# Mutating a minibinder against an actinomycete GNAT acetyltransferase

The binder covers a mixed surface on its target, a GNAT family N-acetyltransferase from Actinomycetes. Exposed strands run beside a tryptophan-bearing loop, and arginines dot the rim. The binder, 92 residues long, meets this surface mainly with its second and third helices.

Target sequence: MTAETARSLQEKAARALPADDTREVGGWRLRHTRGPSWWIGTVLPHGDAEPGELARRIAEAEDFYARRGAAARFQITPGVCPDTLDAALAERGYQRELTVSLRVAATRRLLTRPPSKRVRVDDHPSREWLETWQAVNGGDVDAERDLLRRVPGPSGYASLIDGGSVVAVGRAVADDGWAGIFGMATRAEARGRGAGRDVLAALADWARARRATRMYLQVLTGNRPAVRLYEGAGFGELCGYHYRRR

Starting binder: SILAALLAKLDRLEAENEAAERAAEEAGEEEEEEDDDEDDPDNREFYRALDRAIRRGDEDKANYLINQGMNMYSVRGRLRMIRRAKRAIRAL

A model of the two together, with the target as the first chain:
Amino acid sequence: MTAETARSLQEKAARALPADDTREVGGWRLRHTRGPSWWIGTVLPHGDAEPGELARRIAEAEDFYARRGAAARFQITPGVCPDTLDAALAERGYQRELTVSLRVAATRRLLTRPPSKRVRVDDHPSREWLETWQAVNGGDVDAERDLLRRVPGPSGYASLIDGGSVVAVGRAVADDGWAGIFGMATRAEARGRGAGRDVLAALADWARARRATRMYLQVLTGNRPAVRLYEGAGFGELCGYHYRRR
Amino acid sequence: SILAALLAKLDRLEAENEAAERAAEEAGEEEEEEDDDEDDPDNREFYRALDRAIRRGDEDKANYLINQGMNMYSVRGRLRMIRRAKRAIRAL
């Protein structure tokens, strides 16, 4: 149950973060991006493999990325990927890197904080939304705009306005009764004043209007400020996952 | 080199955070605890990933990790991360 939900949410997240190339190999999704967002260009190894086939499938993935001038990176979610995959990658010299917490909440829990009139939600990213996102998260405004145009489901883009300027942003993507949260960013000068919580409340209101009764997000376990924000808003951990890269 | 652009970004971030540190000192703000202490397994994992990305010349991942650290840490923690990253780049 937890593993099936985690698999489903990671596949929804992949639709909300569309890669440039994909290939399926035995239930594994190989994803490549030409843009700077390395977390999009990873393997979702969501299919079992016998031990002998596992090595062949890893080699196929390595070949896919090598042909594109990229390194193979695997998302390892216990109970979702083959049980022996993590150890097999370690034996091939893949190092464990970065642990991510996949978190979920009932949309109504996020709405216990009423939506602020300072947050507007648009159906596409404004220039100021993209610039705020870039100022905090880095990246390329034009590349991100082009990626966001390819997201297939309805999206809401929240911008918190303070003193005539956007100081915090986030987006939500509705998908089959869920809404995923992405692109959360608060400018340094606006931190510690509830901006992130106001953005979450606005995205939850948007999600409710789309009949998404549950929300999810992904956050590095070491990002303690973000984890505290999300826990305080009502998100709990569904599972953790980590990356393997050589 | 792609890492030259990253080094330029780190120089800019260092100057910005040094200015913020001076402003905080002038305002009499208390020092924060060391929030990037590597006794914490998450901080150790983060710094290992950052050092590796730099060593491999993986600018996109190094840039991502630097931005994450800017969101994770206090001004002093950010400065320690920035200086560590600069040393790692210069060692290449």

All structures and binding changes here come from computational prediction, and none is measured. Each mutant is compared with the baseline, the best design up to that point.

## The polar rim and the strand edge

The first mutant has glutamine in place of Asp42 and methionine in place of Asp58. Predicted affinity decreases sharply. In the baseline, Asp42 of the second helix hydrogen-bonds to target Thr221 and pairs with Arg224, while Asp58, in the following loop, pairs with target Arg73 and Arg245. The mutant cannot be placed reliably. Removing negative charge from an arginine-rich rim is a plausible cause.

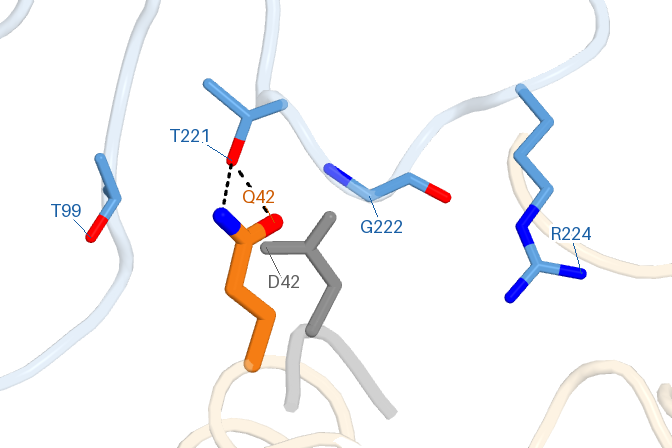
Glutamine in place of Asp42 near target Thr221, Gly222 and Arg224, with the old side chain gray, the new one orange and target residues blue. Each close-up shows one of several predicted models, with close polar atoms joined by dashes; some don't hold up in repeat predictions, and the text doesn't count them.

With glutamate in place of Asp60 and threonine in place of Asn71, both in the third helix, predicted affinity is essentially unchanged. Glu60 rests on target Pro36 as aspartate does. Thr71 gives up the hydrogen bond to target Arg191 and only grazes its surroundings, so that bond appears dispensable.

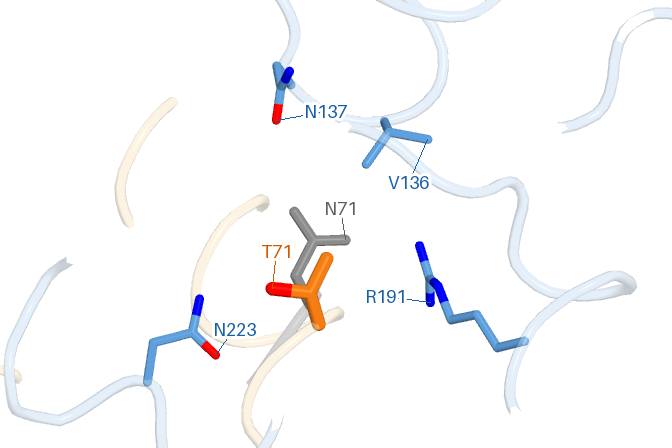
Threonine in place of Asn71, with target Val136, Asn137, Arg191 and Asn223.

Valine in place of Asp40, together with glutamate in place of Arg52, is computed to be strongly unfavorable. Val40, in the loop before the second helix, touches target Arg224 but cannot keep the salt bridge. Arg52 lies against target Gln95 and pairs with Glu97, whereas Glu52 holds no lasting contact, probably because like charges repel. Binder Tyr64 also loses target Leu220.

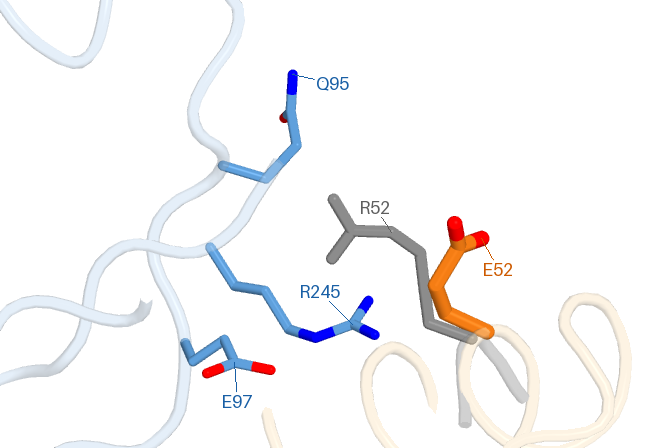
Glutamate in place of Arg52, with target Gln95, Glu97 and Arg245.

A mutant with glutamate in place of Asp42 and asparagine in place of Asp60 is predicted to bind about as well as the baseline. Glu42 keeps the hydrogen bond to target Thr221 and rests against Arg224 without a salt bridge, so that pairing seems optional. Asn60 stays on target Pro36.

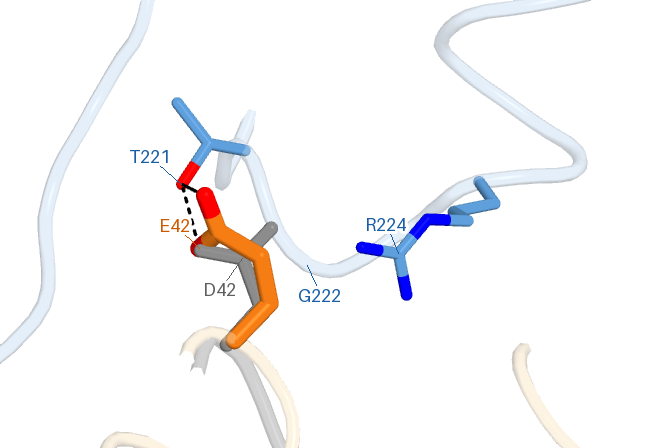
Glutamate in place of Asp42, with target Thr221, Gly222 and Arg224.

Tyrosine in place of Arg56 and tryptophan in place of Asp60 are computed to be neutral together. At the end of the second helix, Tyr56 trades a hydrogen bond to the backbone of target Arg246 for packing and removes a positive charge near Arg245. Binder Arg52 now approaches Arg245 and bonds to its backbone, perhaps offsetting these changes. Trp60 reaches target Gly139 as well as Pro36.

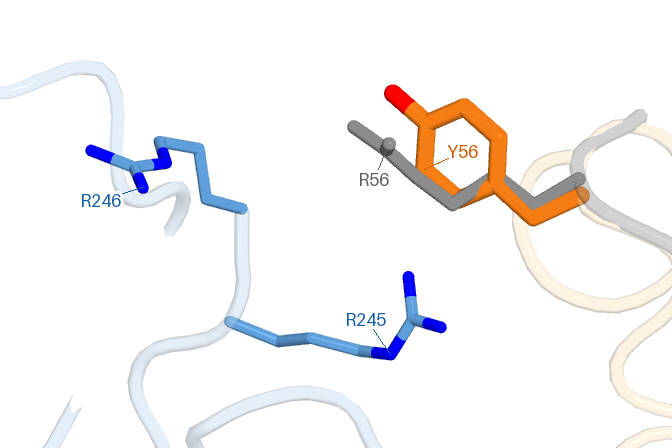
Tyrosine in place of Arg56, with target Arg245 and Arg246.

Next come methionine in place of Asp60 and glutamine in place of Arg78, and the mutant is predicted to bind worse. Met60 still touches target Pro36. Gln78, in the fourth helix, removes a like charge near target Arg191 and makes no stable contact. Neither change explains the decline, but binder Arg52 loses its salt bridge to target Glu97, which may matter.

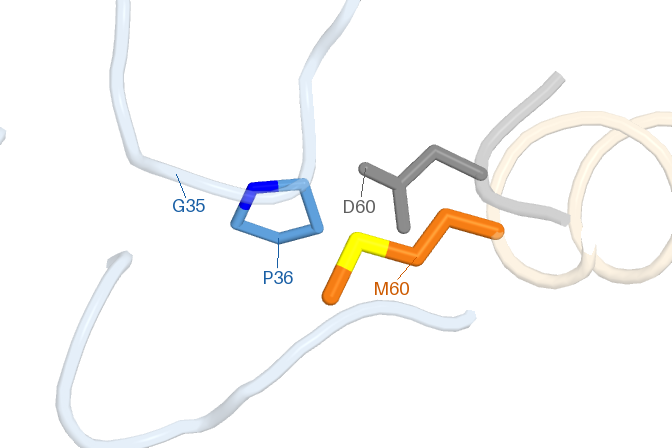
Methionine in place of Asp60, with target Gly35 and Pro36.

Predicted affinity holds steady with asparagine in place of Asp40 and proline in place of Arg56. Asn40 only brushes target Arg224, and Pro56 drops out of the interface. Binder Arg55 takes over the bond to the backbone of target Arg246, and Arg52 bonds to that of Arg245. Neighboring arginines apparently can cover for position 56.

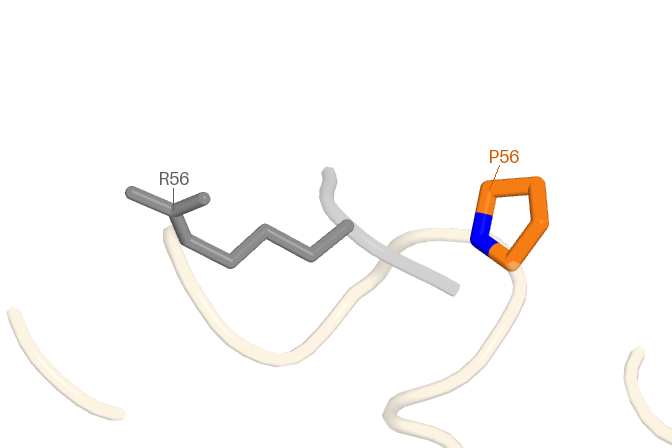
Proline in place of Arg56, with the old binder laid onto the new pose and no target residue close enough to draw.

Glutamine in place of Glu45, combined with alanine in place of Met72, brings a large decrease in predicted affinity. Glu45, in the second helix, hydrogen-bonds to both the backbone and side chain of target Thr99. Met72, in the third, lies on target Gly222 and Asn223. No trustworthy arrangement emerges for the mutant, so the weaker hydrogen-bond acceptor and the lost bulk both remain suspects.

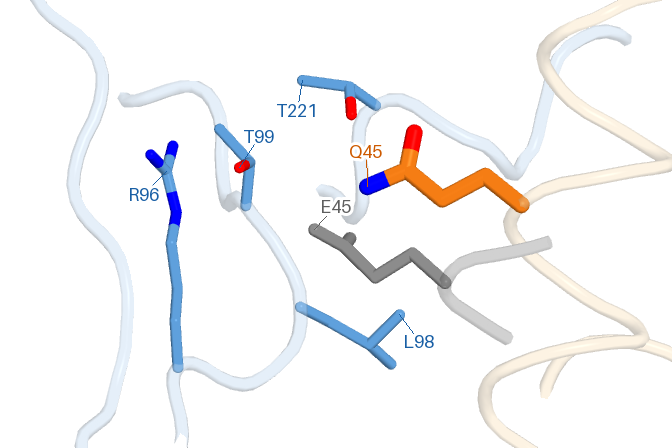
Glutamine in place of Glu45, with target Arg96, Leu98, Thr99 and Thr221.

## The tryptophan loop and neighboring strands

With tyrosine in place of Asp60 and tryptophan in place of Tyr64, predicted affinity increases. Tyr60 stays on target Pro36, and Trp64 keeps the tyrosine's partners, target Trp38, Trp39 and Leu220. The larger indole ring probably covers this hydrophobic patch more fully, though neither mutation is tested alone. Binder Glu45 gains a salt bridge to target Arg96, while Asp58 loses its bridge to Arg73. This mutant becomes the baseline.

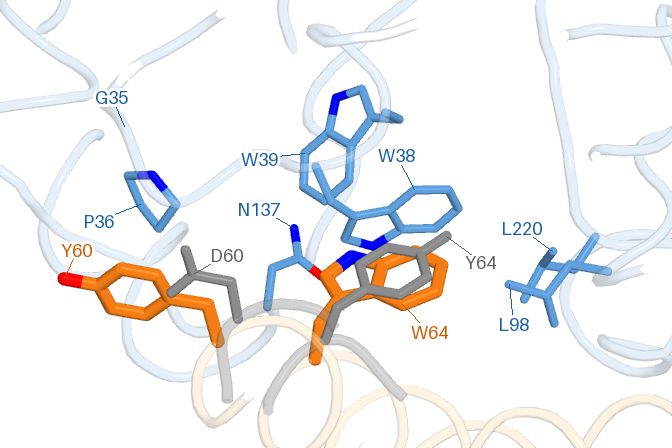
Tryptophan in place of Tyr64 and tyrosine in place of Asp60, with target Pro36, Trp38, Trp39 and Leu220.

A mutant with arginine in place of Lys61 and phenylalanine in place of Asn63 is predicted to bind much worse. In the third helix, Arg61 retains lysine's contact with target Trp38 and salt bridge to Glu97, but its charge now lies near Arg245 as well as Arg73. Phe63 loses asparagine's faint contact with target Gly138 and Gly139. Added repulsion may contribute, yet these modest changes hardly account for so large a drop.

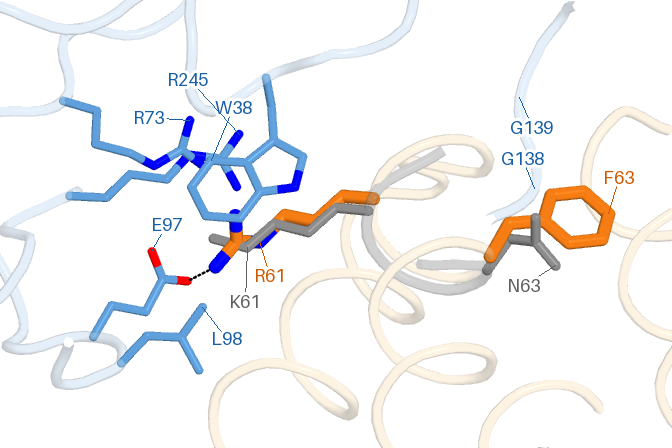
Arginine in place of Lys61 and phenylalanine in place of Asn63, with target Trp38, Arg73, Glu97, Gly138, Gly139 and Arg245.

Serine in place of Asp40 with threonine in place of Glu45 is computed to be unfavorable. Ser40 lets go of target Arg224, although binder Asp36 picks up that salt bridge. The short Thr45 loses the bridge to target Arg96 and the hydrogen bonds to Thr99. Since an earlier mutant tolerates losing Asp40, position 45 is the likelier cause.

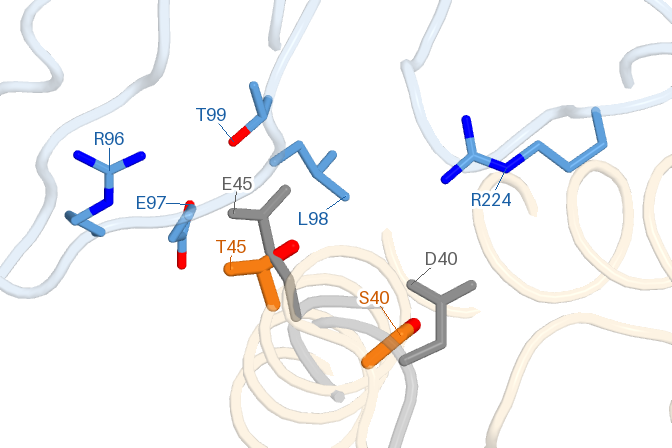
Threonine in place of Glu45 and serine in place of Asp40, with target Arg96, Thr99 and Arg224.

Histidine in place of Lys61 and valine in place of Asn71 leave predicted affinity about level. His61 lacks the salt bridge to target Glu97, but it hydrogen-bonds to Trp38 and avoids the like charge near Arg73, possibly an even trade. Val71, like threonine before it, gives up the bond to target Arg191. The baseline keeps Lys61 and Asn71.

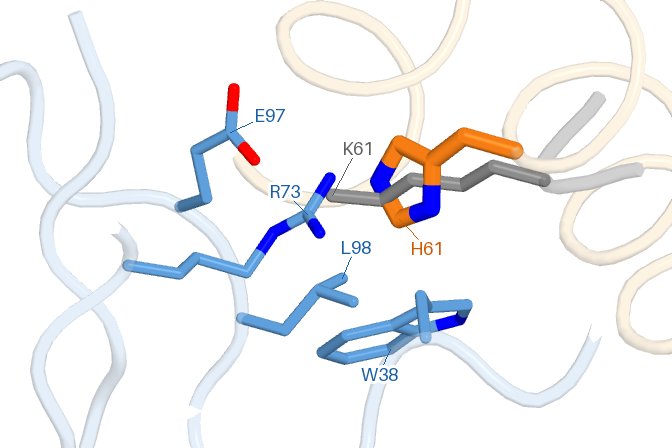
Histidine in place of Lys61, with target Trp38, Arg73, Glu97 and Leu98.

## The third helix and the surface around Leu220

The mutant with methionine in place of Gln68 and valine in place of Met72 is predicted to bind better. Gln68 only skims the target in the baseline, whereas Met68 packs against Leu220 and Asn223, and its flexible nonpolar chain should suit the leucine. Val72 makes lighter contact than methionine with target Gly222 and Asn223.

Elsewhere, binder Tyr60 gains contact with target Trp38 and a bond to the backbone of Asn137. Binder Asn43 bonds to target Arg224 as Asp42 loses its salt bridge there. The gain may therefore reflect a resettling of the whole interface. Both mutations join the baseline.

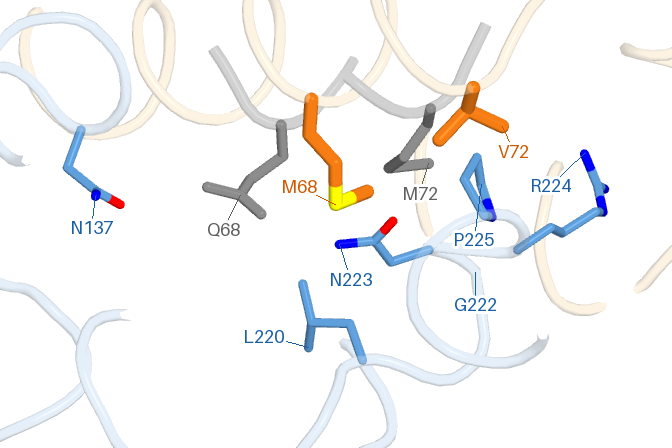
Valine in place of Met72 and methionine in place of Gln68, with target Leu220, Gly222, Asn223 and Pro225.

Predicted affinity decreases steeply with arginine in place of Lys61 and tyrosine in place of Trp64. The model finds no dependable binding position. The baseline's Trp64 hydrogen-bonds to target Asn137 besides covering the hydrophobic patch, and tyrosine may not do both. However, Arg61 also appears in an earlier large decline, so either mutation could be responsible.

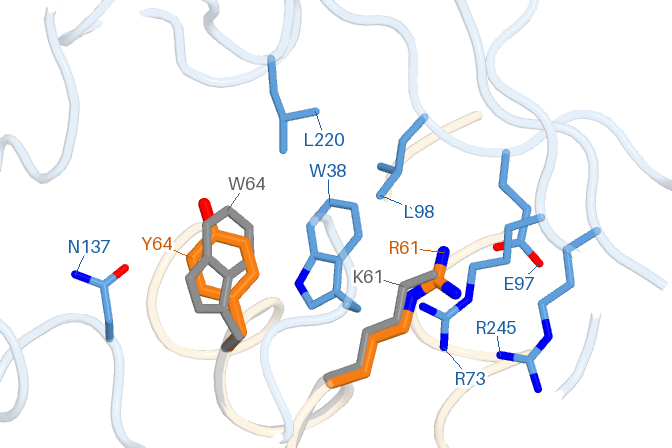
Tyrosine in place of Trp64 and arginine in place of Lys61, laid onto the earlier design's pose, with target Trp38, Trp39, Glu97, Asn137 and Leu220.

Isoleucine in place of both Arg56 and Val72 is computed to be unfavorable. Ile72 packs more closely on target Asn223 and Pro225. Ile56 loses the backbone bond to target Arg246 and the salt bridge that Arg56 now makes with Glu97. Binder Arg52 also loses Glu97, and Tyr60 slips off target Trp38. Because earlier replacements of Arg56 are tolerated, these wider losses may be what counts.

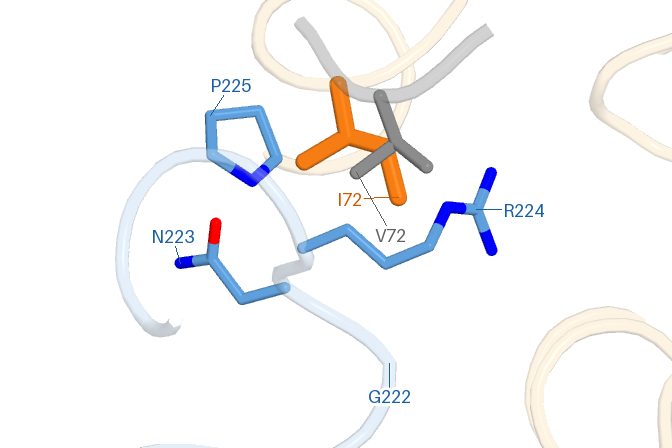
Isoleucine in place of Val72, with target Gly222, Asn223, Arg224 and Pro225.

With tyrosine in place of Asn43 and methionine in place of Trp64, the design is predicted to bind far worse. Tyr43 loses the hydrogen bond to target Arg224, though binder Asp42 regains its salt bridge there. Met64 touches only target Trp38, abandoning Trp39, Asn137 and Leu220, and binder Tyr60 loses its hold on Trp38 and its bond to Asn137. Disruption of this aromatic cluster is the likeliest explanation.

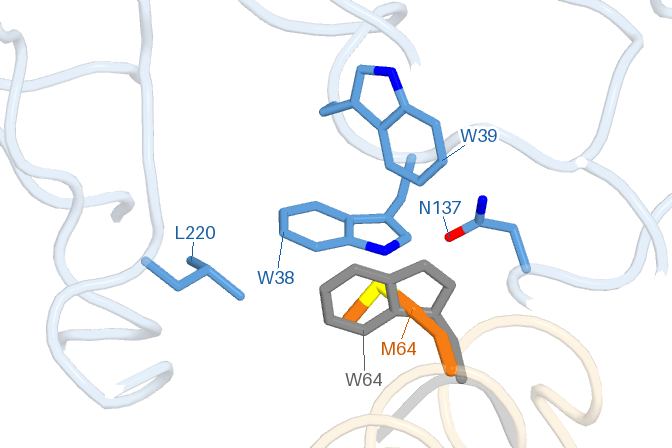
Methionine in place of Trp64, with target Trp38, Trp39, Asn137 and Leu220.

## What this target wants from a binder

The best design carries Tyr60, Trp64, Met68 and Val72. It is predicted to bind better than the starting binder, with a confidently modelled interface.

Final binder: SILAALLAKLDRLEAENEAAERAAEEAGEEEEEEDDDEDDPDNREFYRALDRAIRRGDEYKANWLINMGMNVYSVRGRLRMIRRAKRAIRAL

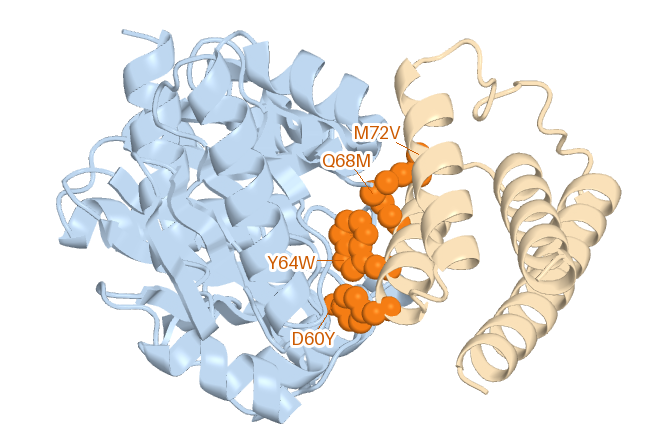
The whole final complex, with the target pale blue, the binder pale orange and side chains that differ from the start as orange spheres.

Every mutant carries a pair of mutations, so preferences at single positions are inferences. The predictions favor an aromatic and nonpolar face on the third helix: tryptophan at binder position 64 against target Trp38, Trp39 and Leu220, tyrosine at 60 beside it, and methionine at 68 over Leu220. Valine suffices at 72 alongside Met68.

On the second helix, they favor long charged side chains that complement the target's strand, with binder Glu45 bonding to Thr99 and Arg52 pairing with Glu97. An acidic residue at 42 preserves the bond to target Thr221. Binder positions 40, 56, 60 and 71 accept several replacements with little predicted change, and histidine is tolerated at 61.

The predictions argue against shrinking Trp64, shortening or neutralizing Glu45, reversing the charge at 52, placing arginine at 61, or removing the acids at 42 and 58 together.